# Tuning a minibinder against UPF0102 protein ENW51_03355

The target, from a Candidatus Aminicenantes bacterium: MENHLPKKTESILTSSHSRQELGQRGEDIACHYLEQKGYKIIARRFRYHRAEIDIIARKGSVLVFIEVKTRRHDEFGYPEESVRKAKKDKLREAALGFLSEKRERSSEYRFDILSILLKSEREYEIAHFEDVF

The 92-residue starting binder: MEDFFEAFGRRLRNVDDMSREELAELFFEMLSNPEFENIFIEFLKEKLKREERSDDDGGIRVYVFKDPKALAEEFSEYLREILEERERRRRR

Folding the sequences together gives this model.
């Protein structure tokens, strides 16, 4: 548990240097959280054509496609409406690609959003929204 | 630059006419803005009788929501009340 926030993570949070590094930290937190909740991580950053799903996990018989949104407490910005709509369509496309490639037919699947607010190196909040589509 | 709350307030006035997909997209957009996210967390604290868990110094707080459409509808009403109060303050 104490290794949840290594020294590299502290540098990432304080530098405000890279959104990719922040996104990586958020995905690491998300995977750890999901495992603690009994999910089995199937894939991370699954790509199908030009679409990507951040996390694919299974809980019981349900296959869950997860988008991770990570923010720092001091970050501020305006949403881009057209980008968000295209991202939703791309998420569905990637999910269909995953189902096709694995040739597994789950009887049930859903799409979730994990919103992670990083307050400091070791303090964060997770809002987990199940079945958002 | 326009206030983020005002922009969303105009979109929320028609929430009762929105499809499930439109509500999900609006919800996704709200989570992309930290200011809305913070207000949303405050709303959730008021809505849920969340047991006090943490007063931990390294606090990790987790909220899980299994009916996002109903939640979005309730949040839109909460946000409308906030926006109406902000508008009244601006007119005074």
């Amino acid at each position: 548990m104490e290794n949840h926030l290594p020294k590299k993570t502290e540098s990432i949070l304080t530098s405000s240097h890279s959104r990719q590094e922040l996104g990586q930290r958020g995905e690491d937190i998300a995977c750890h959280y999901l495992e603690q909740k009994g999910y089995k991580i199937i894939a991370r950053r699954f790509r199908y054509h030009r679409a990507e799903i951040d996390i694919i996990a299974r809980k019981g018989s349900v296959l869950v496609f997860i988008e991770v949104k990570t923010r720092r407490h001091d970050e501020f910005g305006y949403p881009e409406e057209s980008v968000r709509k295209a991202k939703k369509d791309k998420l569905r496309e990637a999910a269909l690609g995953f189902l096709s490639e694995k040739r597994e037919r789950s009887s049930e699947y859903r799409f979730d959003i994990l919103s992670i607010l990083l307050k400091s190196e070791r303090e964060y909040e997770i809002a987990h929204f199940e079945d958002v589509f | 630059m326009e206030d983020f709350f005002e922009a969303f307030g105009r979109r929320l006035r028609n929430v009762d006419d929105m499809s499930r997909e439109e509500l999900a997209e609006l919800f996704f957009e709200m989570l992309s803005n930290p200011e809305f996210e913070n207000i949303f967390i405050e709303f959730l604290k008021e809505k849920l009788k969340r047991e006090e868990r943490s007063d931990d110094d390294g606090g990790i707080r987790v909220y899980v929501f299994k009916d996002p459409k109903a939640l979005a509808e309730e949040f839109s009403e909460y946000l409308r009340e906030i926006l109406e109060e902000r508008e009244r303050r601006r007119r005074r």

In the starting model, binder residues 61–65 paired as a strand with target Y124–E130. Beside this pairing, binder F27, L31, F40 and L71 gathered around target F129, while F28 reached target I113. All structures and outcomes here are computational predictions, and none was measured in an experiment.

Each candidate was compared with the parent sequence, meaning the best design up to that point. Residues belong to the binder unless marked as the target's.

## Helix 2 and the N-terminus

The first candidate, E2K with E21S, ranked level with the parent. S21 hydrogen-bonded to target K88, which the glutamate had only grazed, and position 2 had no lasting contact either way. An exposed hydrogen bond competes with water, so it may have been worth little.

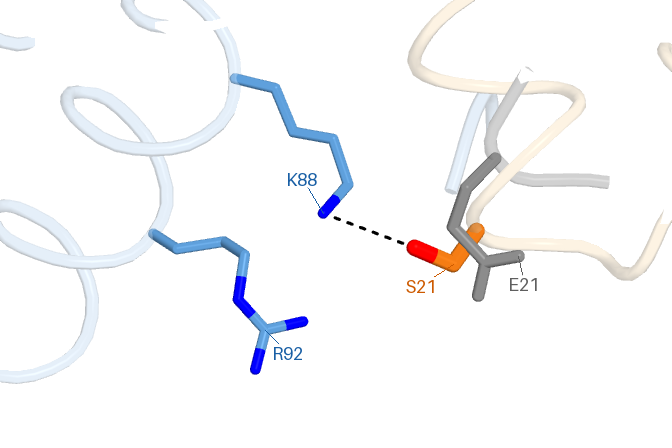
E21S near target K88 and R92, with the old side chain in gray, the new one in orange and target residues in blue. Throughout, dashed lines are the polar contacts of just the one model drawn; the description keeps to bonds found in a majority of the models.

E2D with F28L was predicted to be tolerated. Leucine kept the contact with target I113 and exchanged target E67 and K87 for V83 and F133, suggesting that an aliphatic side chain could also serve here. D2 stayed off the interface.

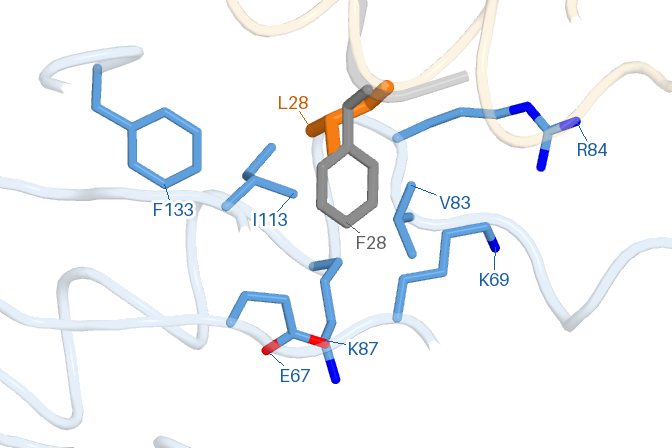
F28L among target E67, V83, K87, I113 and F133.

## The strand pairing and the start of helix 3

N33Y with F65I ranked higher and became the parent. Y33 gave a previously unengaged loop position a ring to lay against target P79. I65, a residue well suited to strands, preserved the backbone bonds to target H128 and E130 and the packing on target F129. The binder also shifted, gaining a K45 salt bridge to target E125 and losing the one from R20 to target D131, so neither substitution can take sole credit.

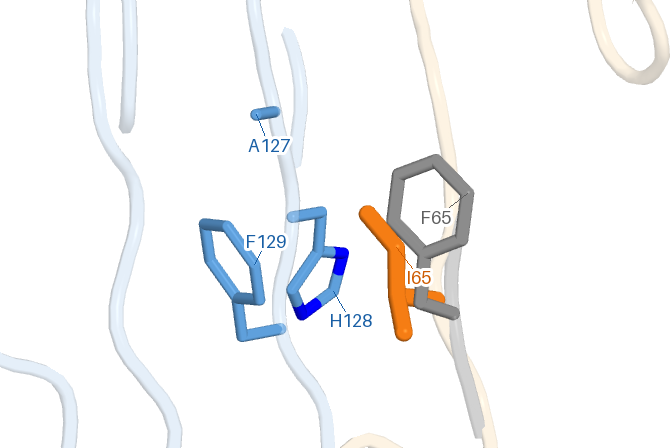
F65I beside target A127, H128 and F129.

E37L on its own was expected to enhance affinity and was carried forward. The glutamate had formed a salt bridge with target R71 and a hydrogen bond with target S115, whereas leucine rested against target L117. Meanwhile, S32 and P34 picked up contacts with target R71. Burying a charge is costly, and a nonpolar side chain may have let this region settle more comfortably.

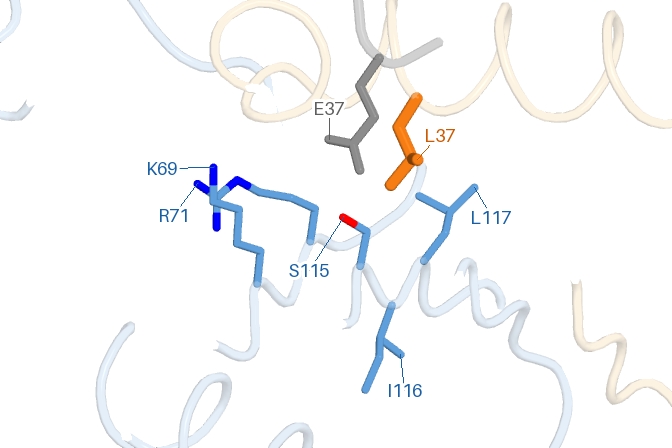
E37L with target R71, S115 and L117.

## Around target F129 and I113

Combining A24G and K66R left the ranking essentially unchanged. Position 24 had no persistent contact before or after, and arginine reproduced the lysine's salt bridge to target E130.

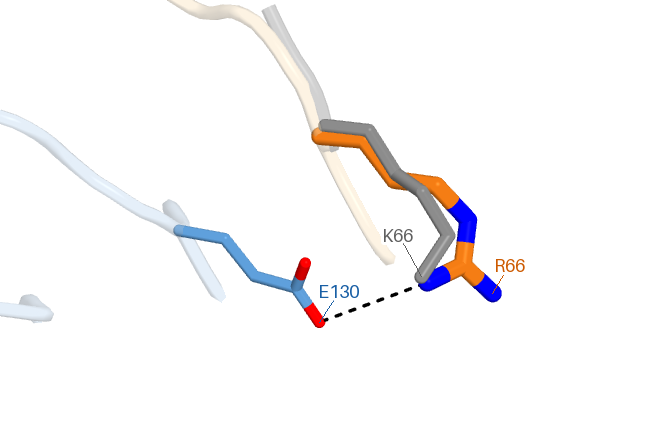
K66R next to target E130.

F28A with F40Q was predicted to be damaging. F28 had covered target I113, F129 and V132, but alanine hardly reached the surface, and Q40 gave up the contact with target F129. Stripping two large hydrophobic groups from one patch was the likely cause, though their shares could not be separated.

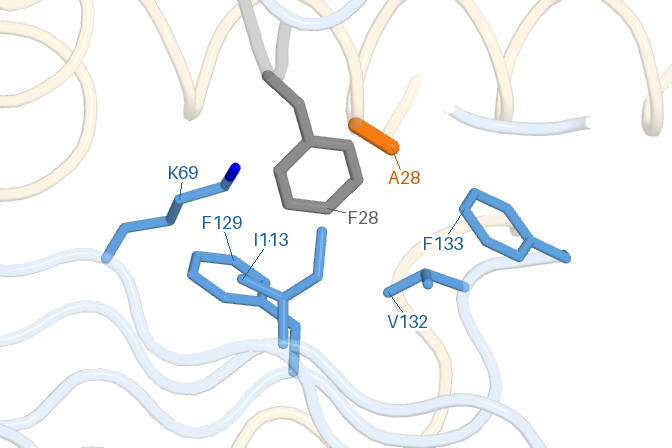
F28A facing target K69, I113, F129 and V132.

With L31V, the candidate ranked about where the parent did. The shorter valine lost its hold on target F129, but F36 moved onto that ring and may have compensated.

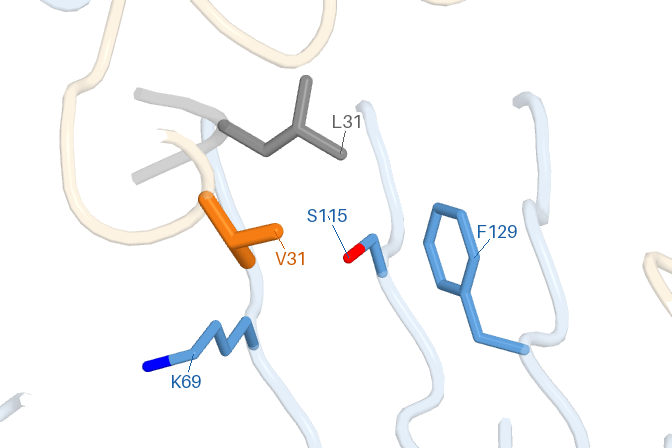
L31V near target K69, S115 and F129.

F28W was predicted to be tolerated. Tryptophan retained target I113, traded target F129 and V132 for R84 and F133, and hydrogen-bonded to the backbone of target R84. Position 28 thus seemed to accept large hydrophobic residues of several shapes.

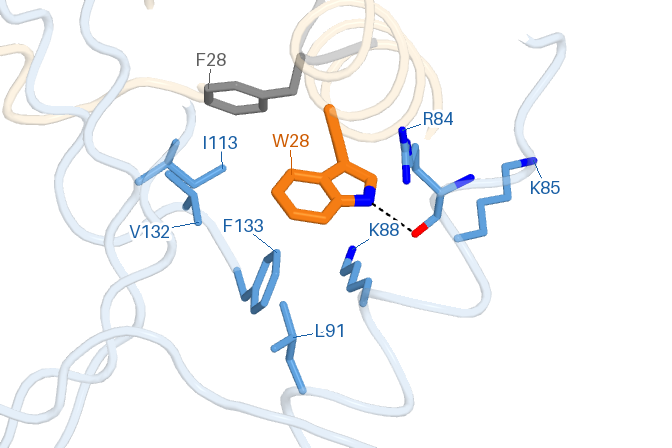
F28W among target R84, I113, V132 and F133.

Pairing E21K with S32G made no appreciable difference to the rank. K21 had no regular partner, and G32 lost the backbone hydrogen bond to target R71. F36 and L37 gained packing on target F129 and I116, respectively, perhaps offsetting the losses.

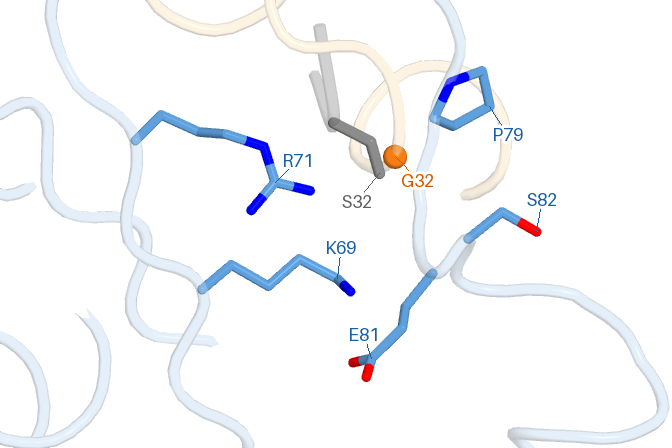
S32G near target K69, R71 and P79.

## Helix 3 and the target's edge strand

The candidate carrying I41T and Y63W ranked lower. Both positions stopped packing against target E125, although W63 kept its backbone bonds. Farther away, S32, Y33 and P34 lost contacts with target R71 and P79. A small polar residue at 41, a bulkier ring at 63, or both may have unsettled the fit.

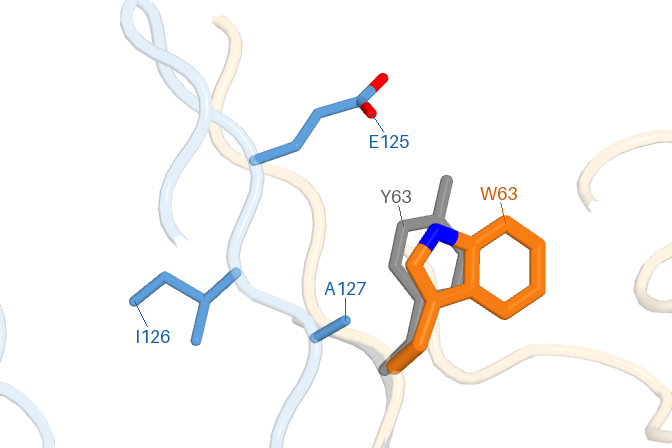
Y63W alongside target E125, I126 and A127.

F27I with F40M was predicted to be advantageous, and both entered the parent sequence. Each position lost its steady contact with target F129, while L71 gained one. These contacts do not readily explain the improvement, though flexible or smaller hydrophobic residues might have eased crowding.

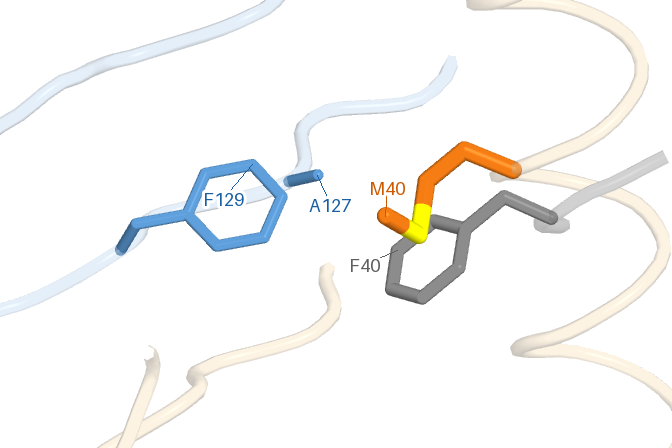
F40M near target A127 and F129.

K45V with R61A was expected to reduce affinity sharply. V45 lost the salt bridge to target E125, and Y63 lost its hydrogen bond to the same residue. A61 kept the backbone pairing with target Y124 and I126. Removing two positive charges near an acidic residue is a plausible explanation, but the K45 bridge had also vanished with F28W at no evident cost, so that bridge was probably not the whole story.

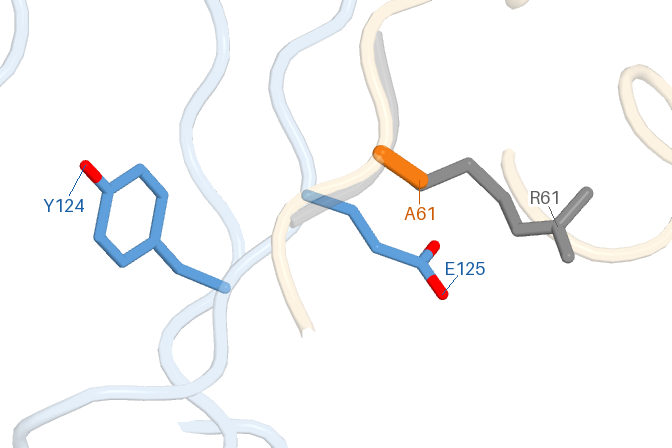
R61A beside target Y124 and E125.

Y33F and Y63F, which each removed a hydroxyl, were together predicted to be tolerated. F33 still lay on target P79 and also met target Y78. F63 lost its hydrogen bond and packing with target E125 but remained paired through the backbone. Neither hydroxyl appeared essential.

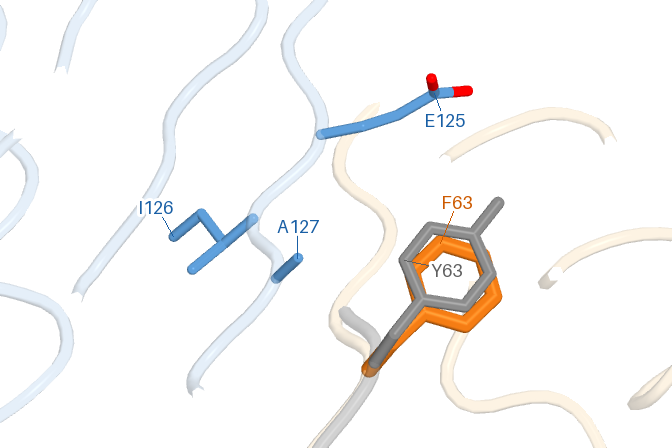
Y63F with target E125, I126 and A127.

I41F alone ranked alongside the parent and was not retained. Isoleucine had touched only target E125, while the ring also spanned target S115, L117, I126 and A127. Broader contact did not by itself improve the prediction.

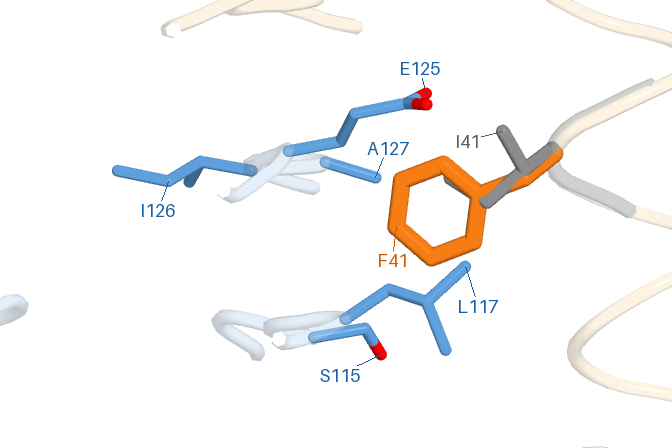
I41F against target S115, L117, E125, I126 and A127.

A candidate combining F4V, I41F and K45R ranked higher and replaced the parent. V4 packed against target Y78, whereas F4 had only brushed target G77. F41 again spread across the target strands, and R45 maintained the salt bridge to target E125, still close to the like charge of target K119. Since I41F alone had been neutral, the gain presumably needed at least one of its companions.

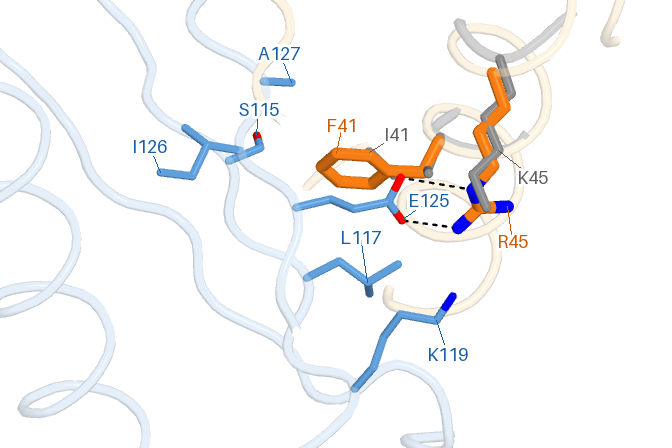
I41F and K45R near target L117, K119, E125 and A127.

Y63F with K66R neither raised nor lowered the rank noticeably. F63 again gave up its side-chain contacts with target E125, and this time R66 only skimmed target E130. The strand's backbone bonds at 63 survived, and they apparently mattered more than either polar side-chain contact.

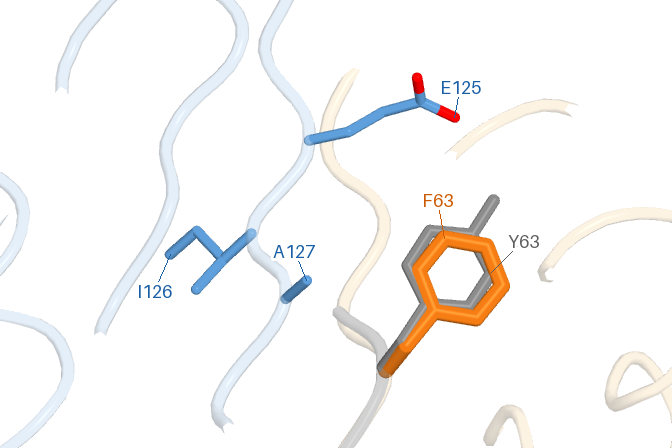
Y63F beside target E125, I126 and A127.

## Helix 2 and the loop before the strand

E21D was predicted to be tolerated. Neither acid held onto the target, consistent with the earlier indifference to serine and lysine here.

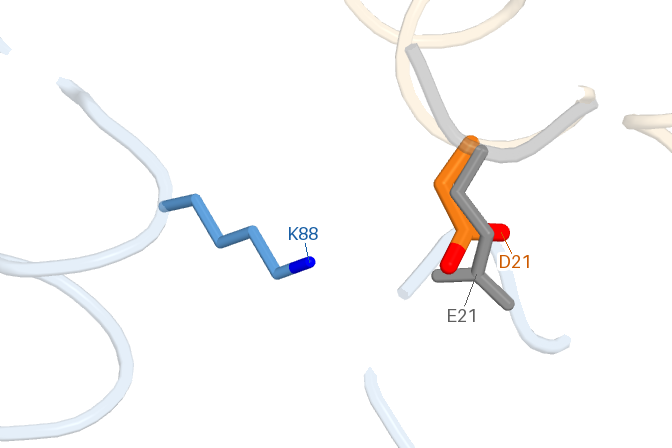
E21D in the vicinity of target K88.

L31V with S54V ranked lower. V31 still touched target F129 and added target K69 and S115, but S32 lost its hydrogen bond to target K69 and P34 left target F76. The previously unengaged position 54 now just reached target K37. L31V had been neutral in an earlier parent, so the fault could lie with valine in the loop or with the changed surroundings of position 31.

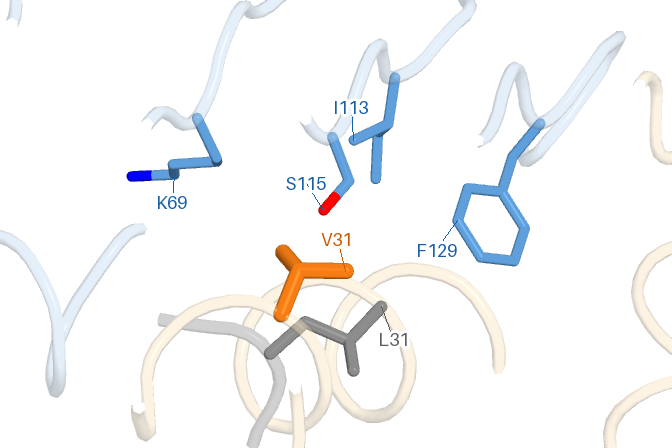
L31V among target K69, I113, S115 and F129.

## The resulting interface

The best design carried F4V, F27I, N33Y, E37L, F40M, I41F, K45R and F65I. It ranked far higher than the start, and its interface was predicted with confidence.

Its sequence: MEDVFEAFGRRLRNVDDMSREELAELIFEMLSYPEFLNIMFEFLREKLKREERSDDDGGIRVYVIKDPKALAEEFSEYLREILEERERRRRR

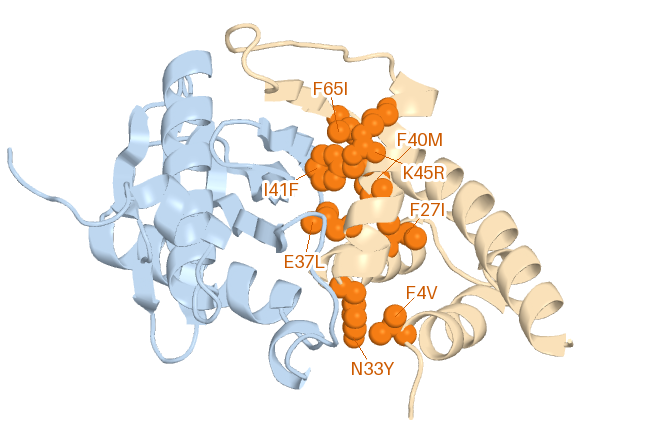
The final complex, with the target in pale blue, the binder in pale orange and side chains that differ from the start as orange spheres.

The predictions favored a binder that pairs its backbone with target Y124–E130 through positions 59, 61, 63 and 65, then covers the adjoining surface with hydrophobic side chains. Around target F129 and I113, that meant a sizeable nonpolar residue at 28, supported by L31, M40, I65, P68 and L71. These did not need to be aromatic. The models also favored an aromatic ring at 33 against target P79, leucine over glutamate at 37, a hydrophobic residue at 41, and retaining the basic residues at 45 and 61 near target E125. Positions 2 and 21 were permissive.

The combinations to avoid, according to the predictions, were alanine at 28 with glutamine at 40, threonine at 41 with tryptophan at 63, valines at both 31 and 54, and above all the joint loss of the positive side chains at 45 and 61.